The target, a DUF6673 domain-containing protein from Eubacteriales: MSMLKICGQELELDLFDADTMEIYEKSLNKVVERSKESAKHTELSNAEGIRETCGIMKDFFDEVFGDGTAEKLFKGKNNLAICMDAFGIVSSEAGKMKGQVNAITNKYNLNRAQRRQEGKKNKHGKNGAVVTPTGNASGRDNS

The starting binder, a nanobody (VHH): QVQLQESGGGLVQPGGSLRLSCAASGTDISSNFMGWYRQAPGKERELVASIFFNGDIDYAESVEGRFTISRDNVKNTLYLQMNSLKPEDTAMYYCRDIFLQSWGQGTQVTVSS

Folding the sequences together gives this model.
Amino acid sequence: MSMLKICGQELELDLFDADTMEIYEKSLNKVVERSKESAKHTELSNAEGIRETCGIMKDFFDEVFGDGTAEKLFKGKNNLAICMDAFGIVSSEAGKMKGQVNAITNKYNLNRAQRRQEGKKNKHGKNGAVVTPTGNASGRDNS
Amino acid sequence: QVQLQESGGGLVQPGGSLRLSCAASGTDISSNFMGWYRQAPGKERELVASIFFNGDIDYAESVEGRFTISRDNVKNTLYLQMNSLKPEDTAMYYCRDIFLQSWGQGTQVTVSS
């Protein structure tokens, strides 16, 4: 669990909680997909583009931290530098916590695999394959 | 404040290859959303390839399998490797920092026999 200081506010983020992790991952996927669609808009003025990007970031904060969060942080303004800095703080800290979550999960999965092999009485070489997981944040367990 | 400078364009025969570079300053491309766009004469500027800060990559259908976007975060430089070039790839190519709404000046790519 981390307390984040953003725009004079303190926000709690606990990615060790499954419900919070699910919301975070779904919301981040929305940022990615909306940003890809926004990238196709080449005819916007700079101001329109700034509003579009800030809108994406504001929705992310409200989804992850609760309704009204973006208003507290950004006070109704569409300041690109402020919105991007805020998002960067969350992304950086979330990356650290996800690494910690993954380390625990990998340790637990290795112990399960070892118990299955011991039950079969098979001597089994180490799995050397690198599996690239999908970026889907649907929450399907892979245990 | 953000400056993007493209290079690597030129004249090439059909089937040839070019590698475009975009040197960035005033922004950190590893924390951003970067894209290559092109504009052919008489056409609107279109997205060719993009790379999100988390490494997600997207390509226009017309270039998928032939073009590869990449970046060097140490050099703060974005690349576009263009293979199997066709006359329809002839355009002015632009680098864009999509989040910061910044464009480079462009580099001309001409594919003709």

The site is largely helical. Target residues L28, V31, V32, M57, L80, M84 and F87 supply its hydrophobic surface, with the hydroxyls of S35 and T53 among them and a loop from H41 to S45 alongside. The starting nanobody meets it with F33 from CDR1, F52 and F53 from CDR2, and R96, I98, F99, L100 and Q101 from CDR3, while its framework residues Y37, R45 and W103 gather around target T42. Numbering runs sequentially along each chain and follows no antibody scheme. All structures and binding effects described here, however plausible, are computed and have not been measured.

The first candidate carries F99->W in CDR3, and computed binding goes up sharply. The phenylalanine lies against target S35, T53, M57 and M84. Tryptophan keeps these neighbours, reaches target F87, and adds a hydrogen bond to S35 and a backbone hydrogen bond with T53. Binder F52 also gains contact with target K36. An indole offers more surface than a phenyl ring and carries an NH donor, which probably suits a hydrophobic pocket that includes hydroxyl groups. This candidate becomes the current lead.

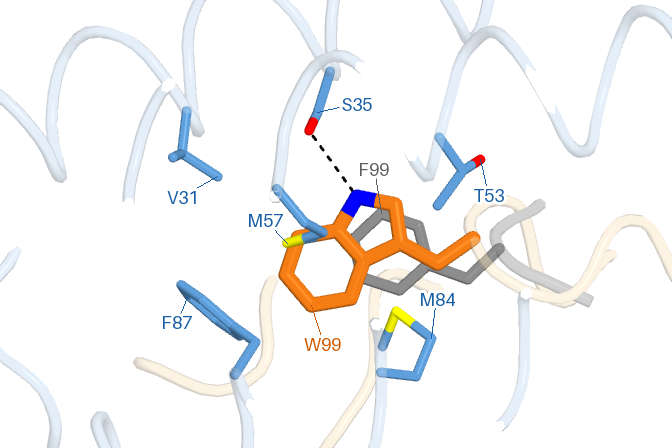
F99->W beside target V31, S35, T53, M57, M84 and F87, with the old side chain in gray, the new one in orange and target residues in blue. Dashes in these pictures mark polar contacts in a single prediction; only those that persist from model to model count as bonds in the text.

With I98->Y, one position earlier in CDR3, the modelled interface deteriorates severely. Isoleucine simply rests on target A39. Tyrosine touches S35, S38 and A39 and hydrogen-bonds to S38 and T53, but the nanobody shifts. Binder R96 loses its bond to the target H41 backbone, and binder W99 loses both its packing and its backbone bond with T53. The larger ring appears to win its contacts at the expense of more valuable ones, and I98 stays.

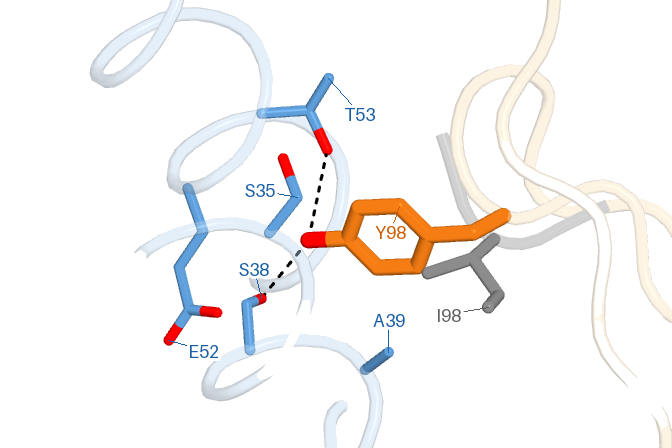
I98->Y with target S35, S38, A39, E52 and T53.

The change L100->R, also in CDR3, leaves predicted binding essentially unchanged. Leucine lies against target L80 and M84, and so does arginine. Its methylene groups can presumably stand in for the leucine, while its charge finds no partner. The current lead keeps leucine.

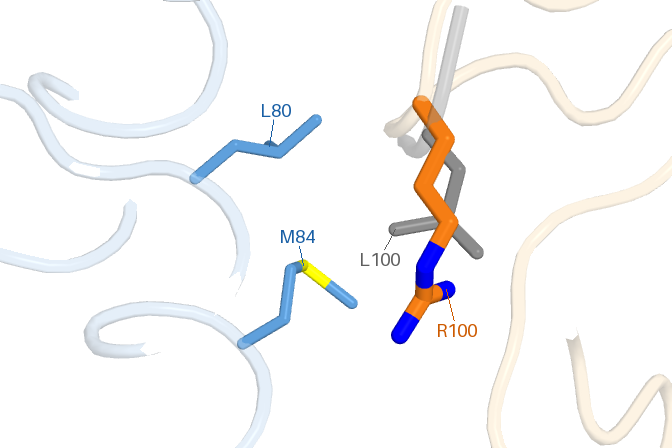
L100->R with target L80 and M84.

A candidate with I98->V comes out level in the prediction. Valine is one carbon smaller than isoleucine, has the same branching near the backbone, and still contacts target A39. The extra carbon seems to contribute little, and the change is not adopted.

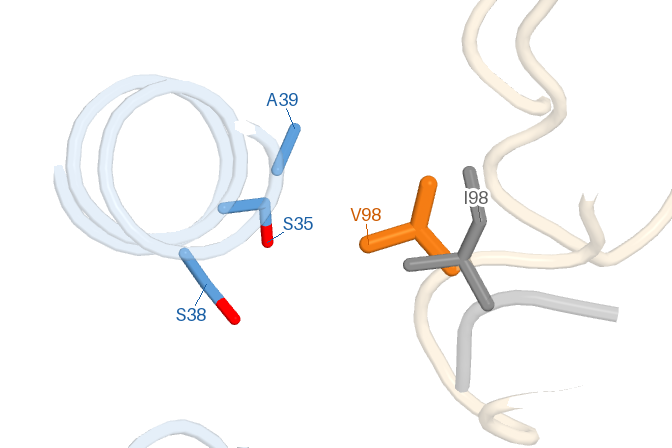
I98->V with target S35, S38 and A39.

Next is Q101->N in CDR3, and predicted binding is improved. In the current lead, glutamine lies over target G49 and hydrogen-bonds to T53. Asparagine trades these contacts for hydrogen bonds to the backbone of target L44 and S45. The amide is the same, but on a shorter, less flexible side chain it is probably better placed to meet the main chain of that loop. N101 joins W99 in the current lead.

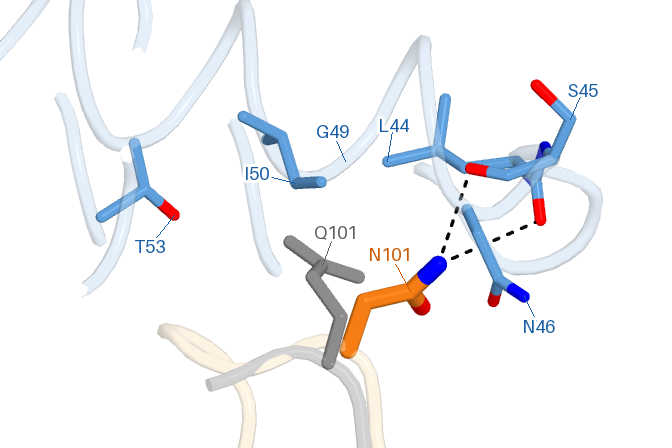
Q101->N with target L44, S45, N46, G49, I50 and T53.

The pair L100->F + N101->R comes out far behind in the prediction. Phenylalanine touches target L80 and M84, where leucine in this lead reaches only L80. Arginine keeps a bond to the target L44 backbone and lies over G49, but lacks the bond to S45. The binder moves, and its R96 lets go of the backbone of target A39 and H41, while its W99 loses the backbone bond with T53. Added bulk may be displacing CDR3, although the blame cannot be assigned to either change alone. Both are dropped.

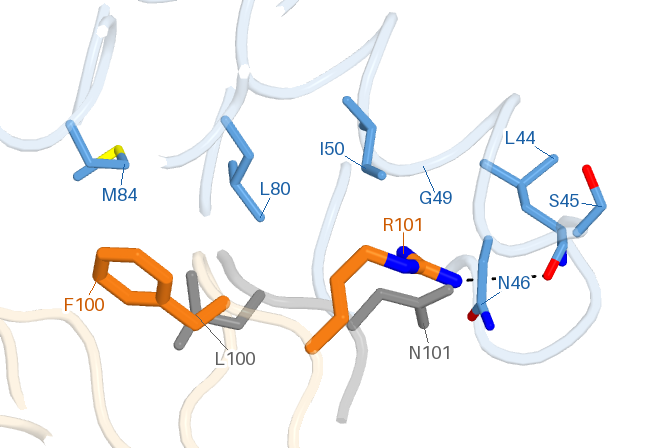
L100->F + N101->R with target L44, S45, G49, L80 and M84.

When R96->F is made at the start of CDR3, computed binding goes down steeply. Arginine hydrogen-bonds to the backbone of target A39 and H41, where a helix gives way to the loop. Backbone carbonyls are often free at the end of a helix, and a guanidinium group can donate to them as a phenyl ring cannot. The phenylalanine variant yields no reliable pose, so its contacts cannot be described, and loss of those bonds is only the likely explanation. R96 is retained.

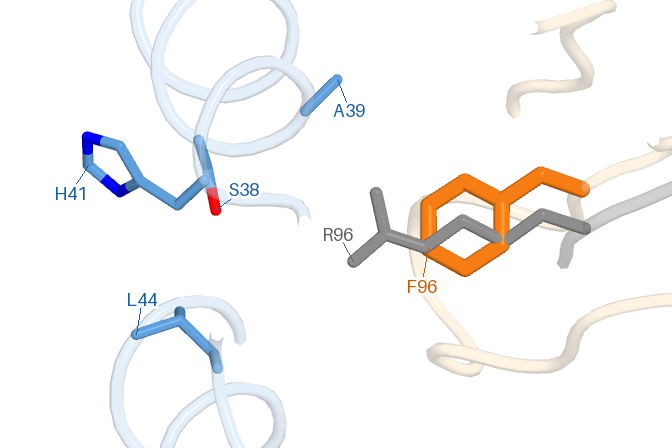
R96->F with target S38, A39, H41 and L44.

The modelled interface improves with N32->T + L100->R, which combines a CDR1 change with one in CDR3. Binder position 32 only grazes target M84, whether it holds asparagine or threonine. R100 spans target L80 and M84 where leucine touches just L80, and binder F53 gains contact with target L28. This broader packing may account for the gain. L100->R alone is neutral in the earlier lead that still has Q101, and N32->T is not tested separately, so neither can take sole credit. Both pass into the current lead.

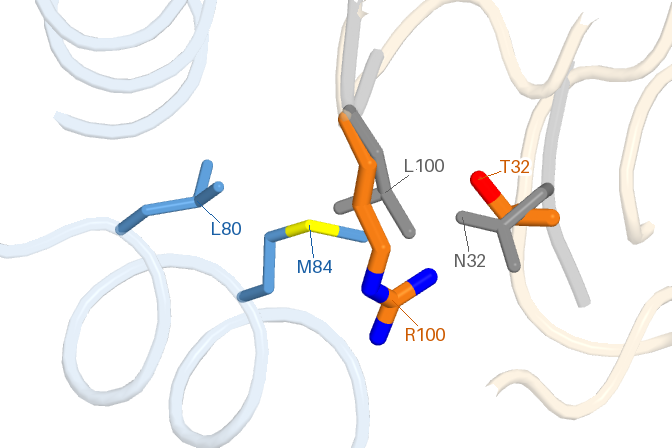
N32->T + L100->R with target L80 and M84.

In CDR2, D56->M + Y59->L leaves computed binding about where it was. Neither original residue has a lasting contact with the target. Methionine reaches target V32, a reasonable hydrophobic pairing, while leucine at 59 remains unengaged. The added contact is apparently too peripheral to matter, and neither change is kept.

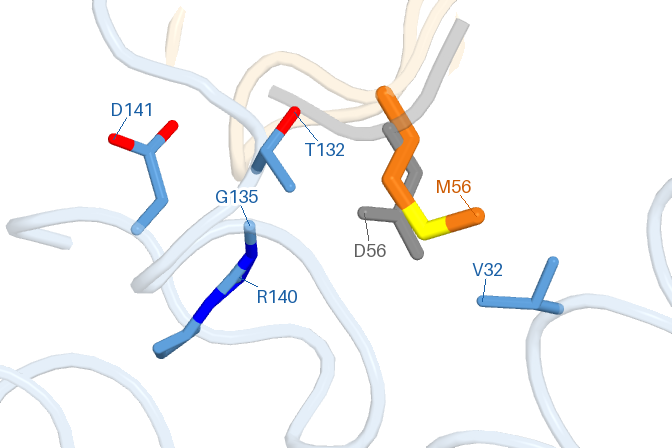
D56->M with target V32, T132, G135, R140 and D141.

With D56->R, predicted binding is again unchanged. Unlike the aspartate, arginine lies against target V32 and forms a salt bridge with E33, but it also brings its positive charge close to target K36. Attraction and repulsion may offset each other, or this position may simply have little influence. The current lead keeps D56.

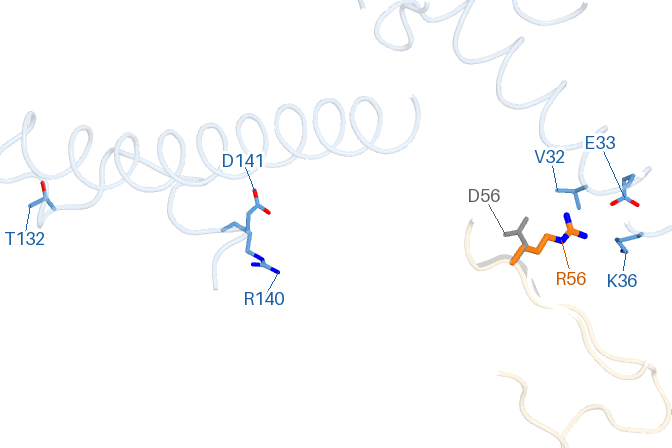
D56->R with target V32, E33, K36, T132, R140 and D141.

The CDR1 change F33->Y comes out neither ahead nor behind in the prediction. Phenylalanine covers target S35, K36 and A39 along one helix. Tyrosine holds on to S35 and A39, gives up K36, and gains no hydrogen bond to the target through its hydroxyl. The ring common to both probably does the useful work, and F33 remains.

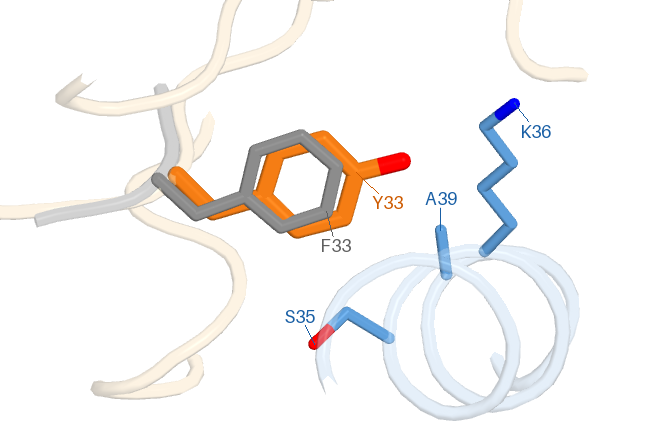
F33->Y with target S35, K36 and A39.

Back in CDR3, N101->L reduces predicted binding. In the current lead, asparagine hydrogen-bonds to the target L44 backbone. Leucine is similar in size but has no polar side-chain group, and it settles against target G49 and I50 instead. The pose changes, binder R96 loses its bonds to the backbone of target A39 and H41, and binder R100 leaves target L80. The short amide thus seems to help hold the rest of CDR3 in register, and it stays.

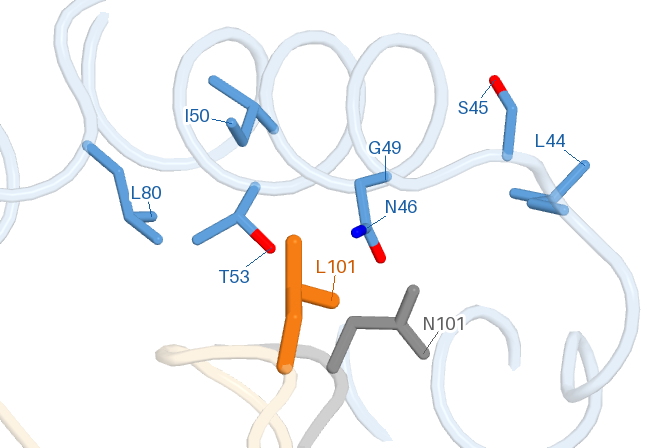
N101->L with target L44, S45, G49, I50 and L80.

For Y59->F in CDR2, computed binding holds steady. Neither ring is in sustained contact with the target, which fits the indifference to losing the hydroxyl. The binder does shift, for reasons the contacts do not reveal. Y59 is kept.

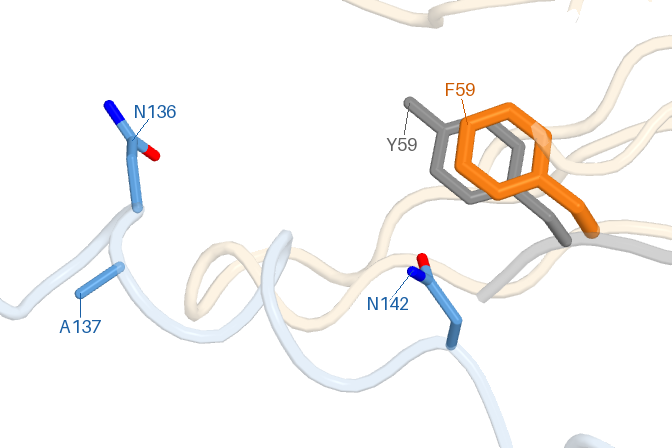
Y59->F with target N136, A137 and N142.

The neighbouring change D58->I makes the modelled interface no better and no worse. Aspartate lies against target K36 and forms a salt bridge with it, whereas isoleucine preserves only the packing. Salt bridges open to water often repay little more than the cost of desolvating their charges, which may be the case here. The current lead is unaltered.

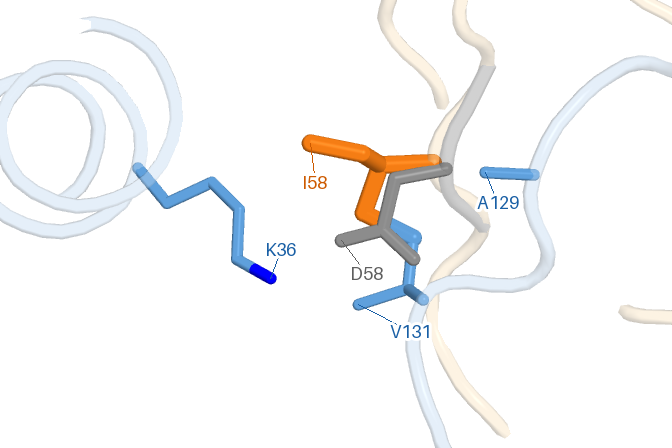
D58->I with target K36, A129 and V131, the old binder being laid onto the new pose.

The candidate W99->F restores the starting residue, and computed binding goes down. Phenylalanine maintains the packing with target T53, M57 and M84 and the backbone bond with T53, but loses V31, F87 and the hydrogen bond to S35. Binder F52 meanwhile exchanges target K36 for V31. Since the backbone bond survives, the advantage of tryptophan most likely lies in its wider ring and its donor group. W99 stays in place.

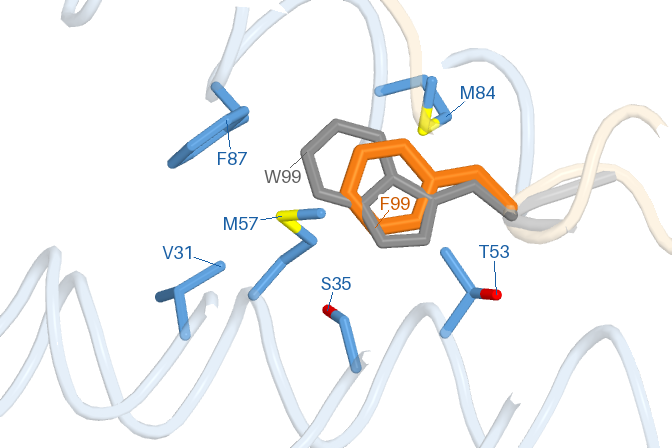
W99->F with target V31, S35, T53, M57, M84 and F87.

After D58->Y, predicted binding is much the same. The salt bridge to target K36 disappears, and tyrosine only brushes that lysine. This strengthens the inference that the charge pair contributes little, but gives no reason to replace D58.

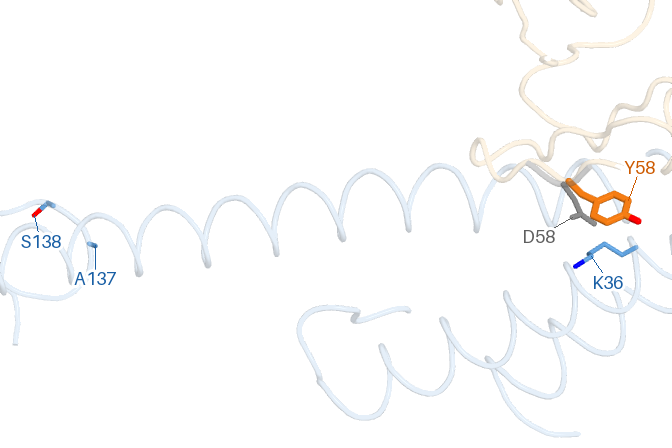
D58->Y with target K36, A137 and S138.

A candidate bearing D56->P ties with the current lead in the prediction. Neither aspartate nor proline engages the target consistently. Proline restricts the backbone and removes its NH, so CDR2 seems to tolerate that constraint here without profiting from it. The change is set aside.

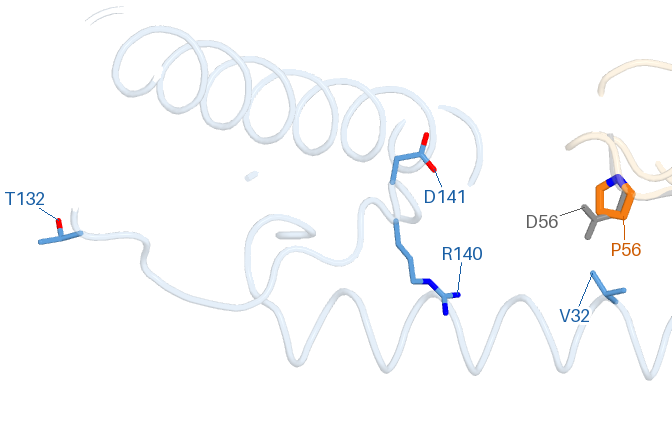
D56->P with target V32, T132, R140 and D141.

With D58->F, computed binding shows no clear movement. Phenylalanine replaces the salt bridge with packing against target V32 and K36, and binder N101 regains a hydrogen bond to the target S45 backbone. These contacts bring no net benefit, in keeping with a position that accepts acidic, aliphatic and aromatic side chains alike. D58 is retained.

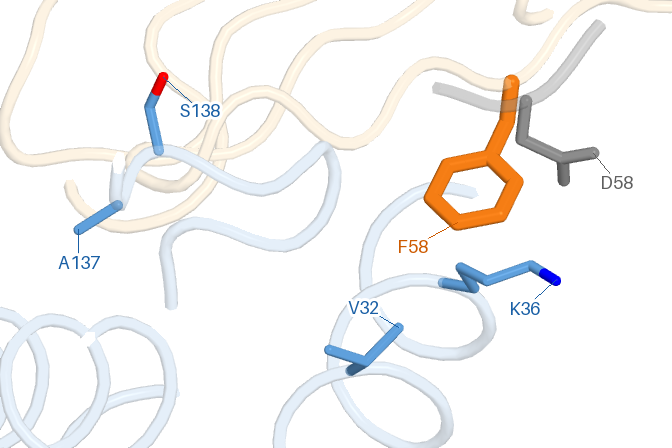
D58->F with target V32, K36, A137 and S138.

The best design overall carries N32->T + F99->W + L100->R + Q101->N. It comes out far ahead of the starting nanobody in the prediction, and its interface is modelled with confidence.

Its sequence is: QVQLQESGGGLVQPGGSLRLSCAASGTDISSTFMGWYRQAPGKERELVASIFFNGDIDYAESVEGRFTISRDNVKNTLYLQMNSLKPEDTAMYYCRDIWRNSWGQGTQVTVSS

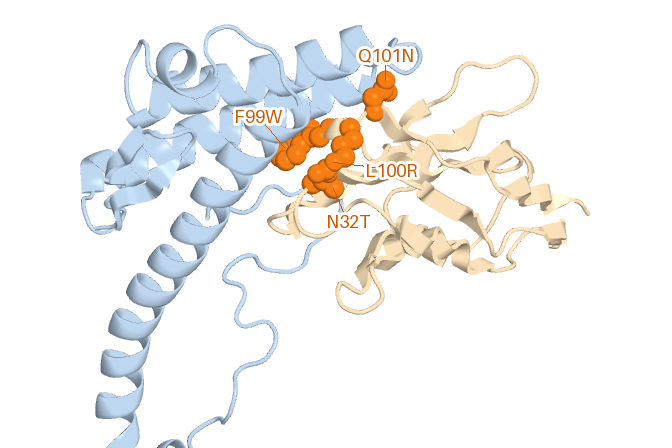
The whole final complex, with the target in pale blue, the binder in pale orange and the side chains that differ from the start as orange spheres.

Against this target, the predictions favor a CDR3 that combines a large aromatic anchor with hydrogen bonds to the target backbone. At binder position 99 they prefer tryptophan, which lies among target V31, T53, M57, M84 and F87 and bonds to S35. They favor arginine at 96, for the backbone of target A39 and H41, and the short amide of asparagine at 101, for the loop at target L44. Binder position 98 suits a compact branched residue, isoleucine or valine, against target A39. Position 100 accepts leucine or arginine over target L80 and M84, with the best result coming from arginine together with threonine at binder position 32. Around this core, binder F33, F52 and F53 cover the helices and the framework meets target T42, although of these only F33 is varied, and tyrosine serves about equally there.

The changes to avoid are tyrosine at binder position 98, phenylalanine at 96 or 99, leucine at 101, and the bulky pairing of F100 with R101. Several of these add local contacts yet lower predicted binding, apparently because they pull R96 away from the target backbone. Binder positions 56, 58 and 59 tolerate every replacement tried and reward none, so a new contact at that edge seems to count for much less than keeping CDR3 seated.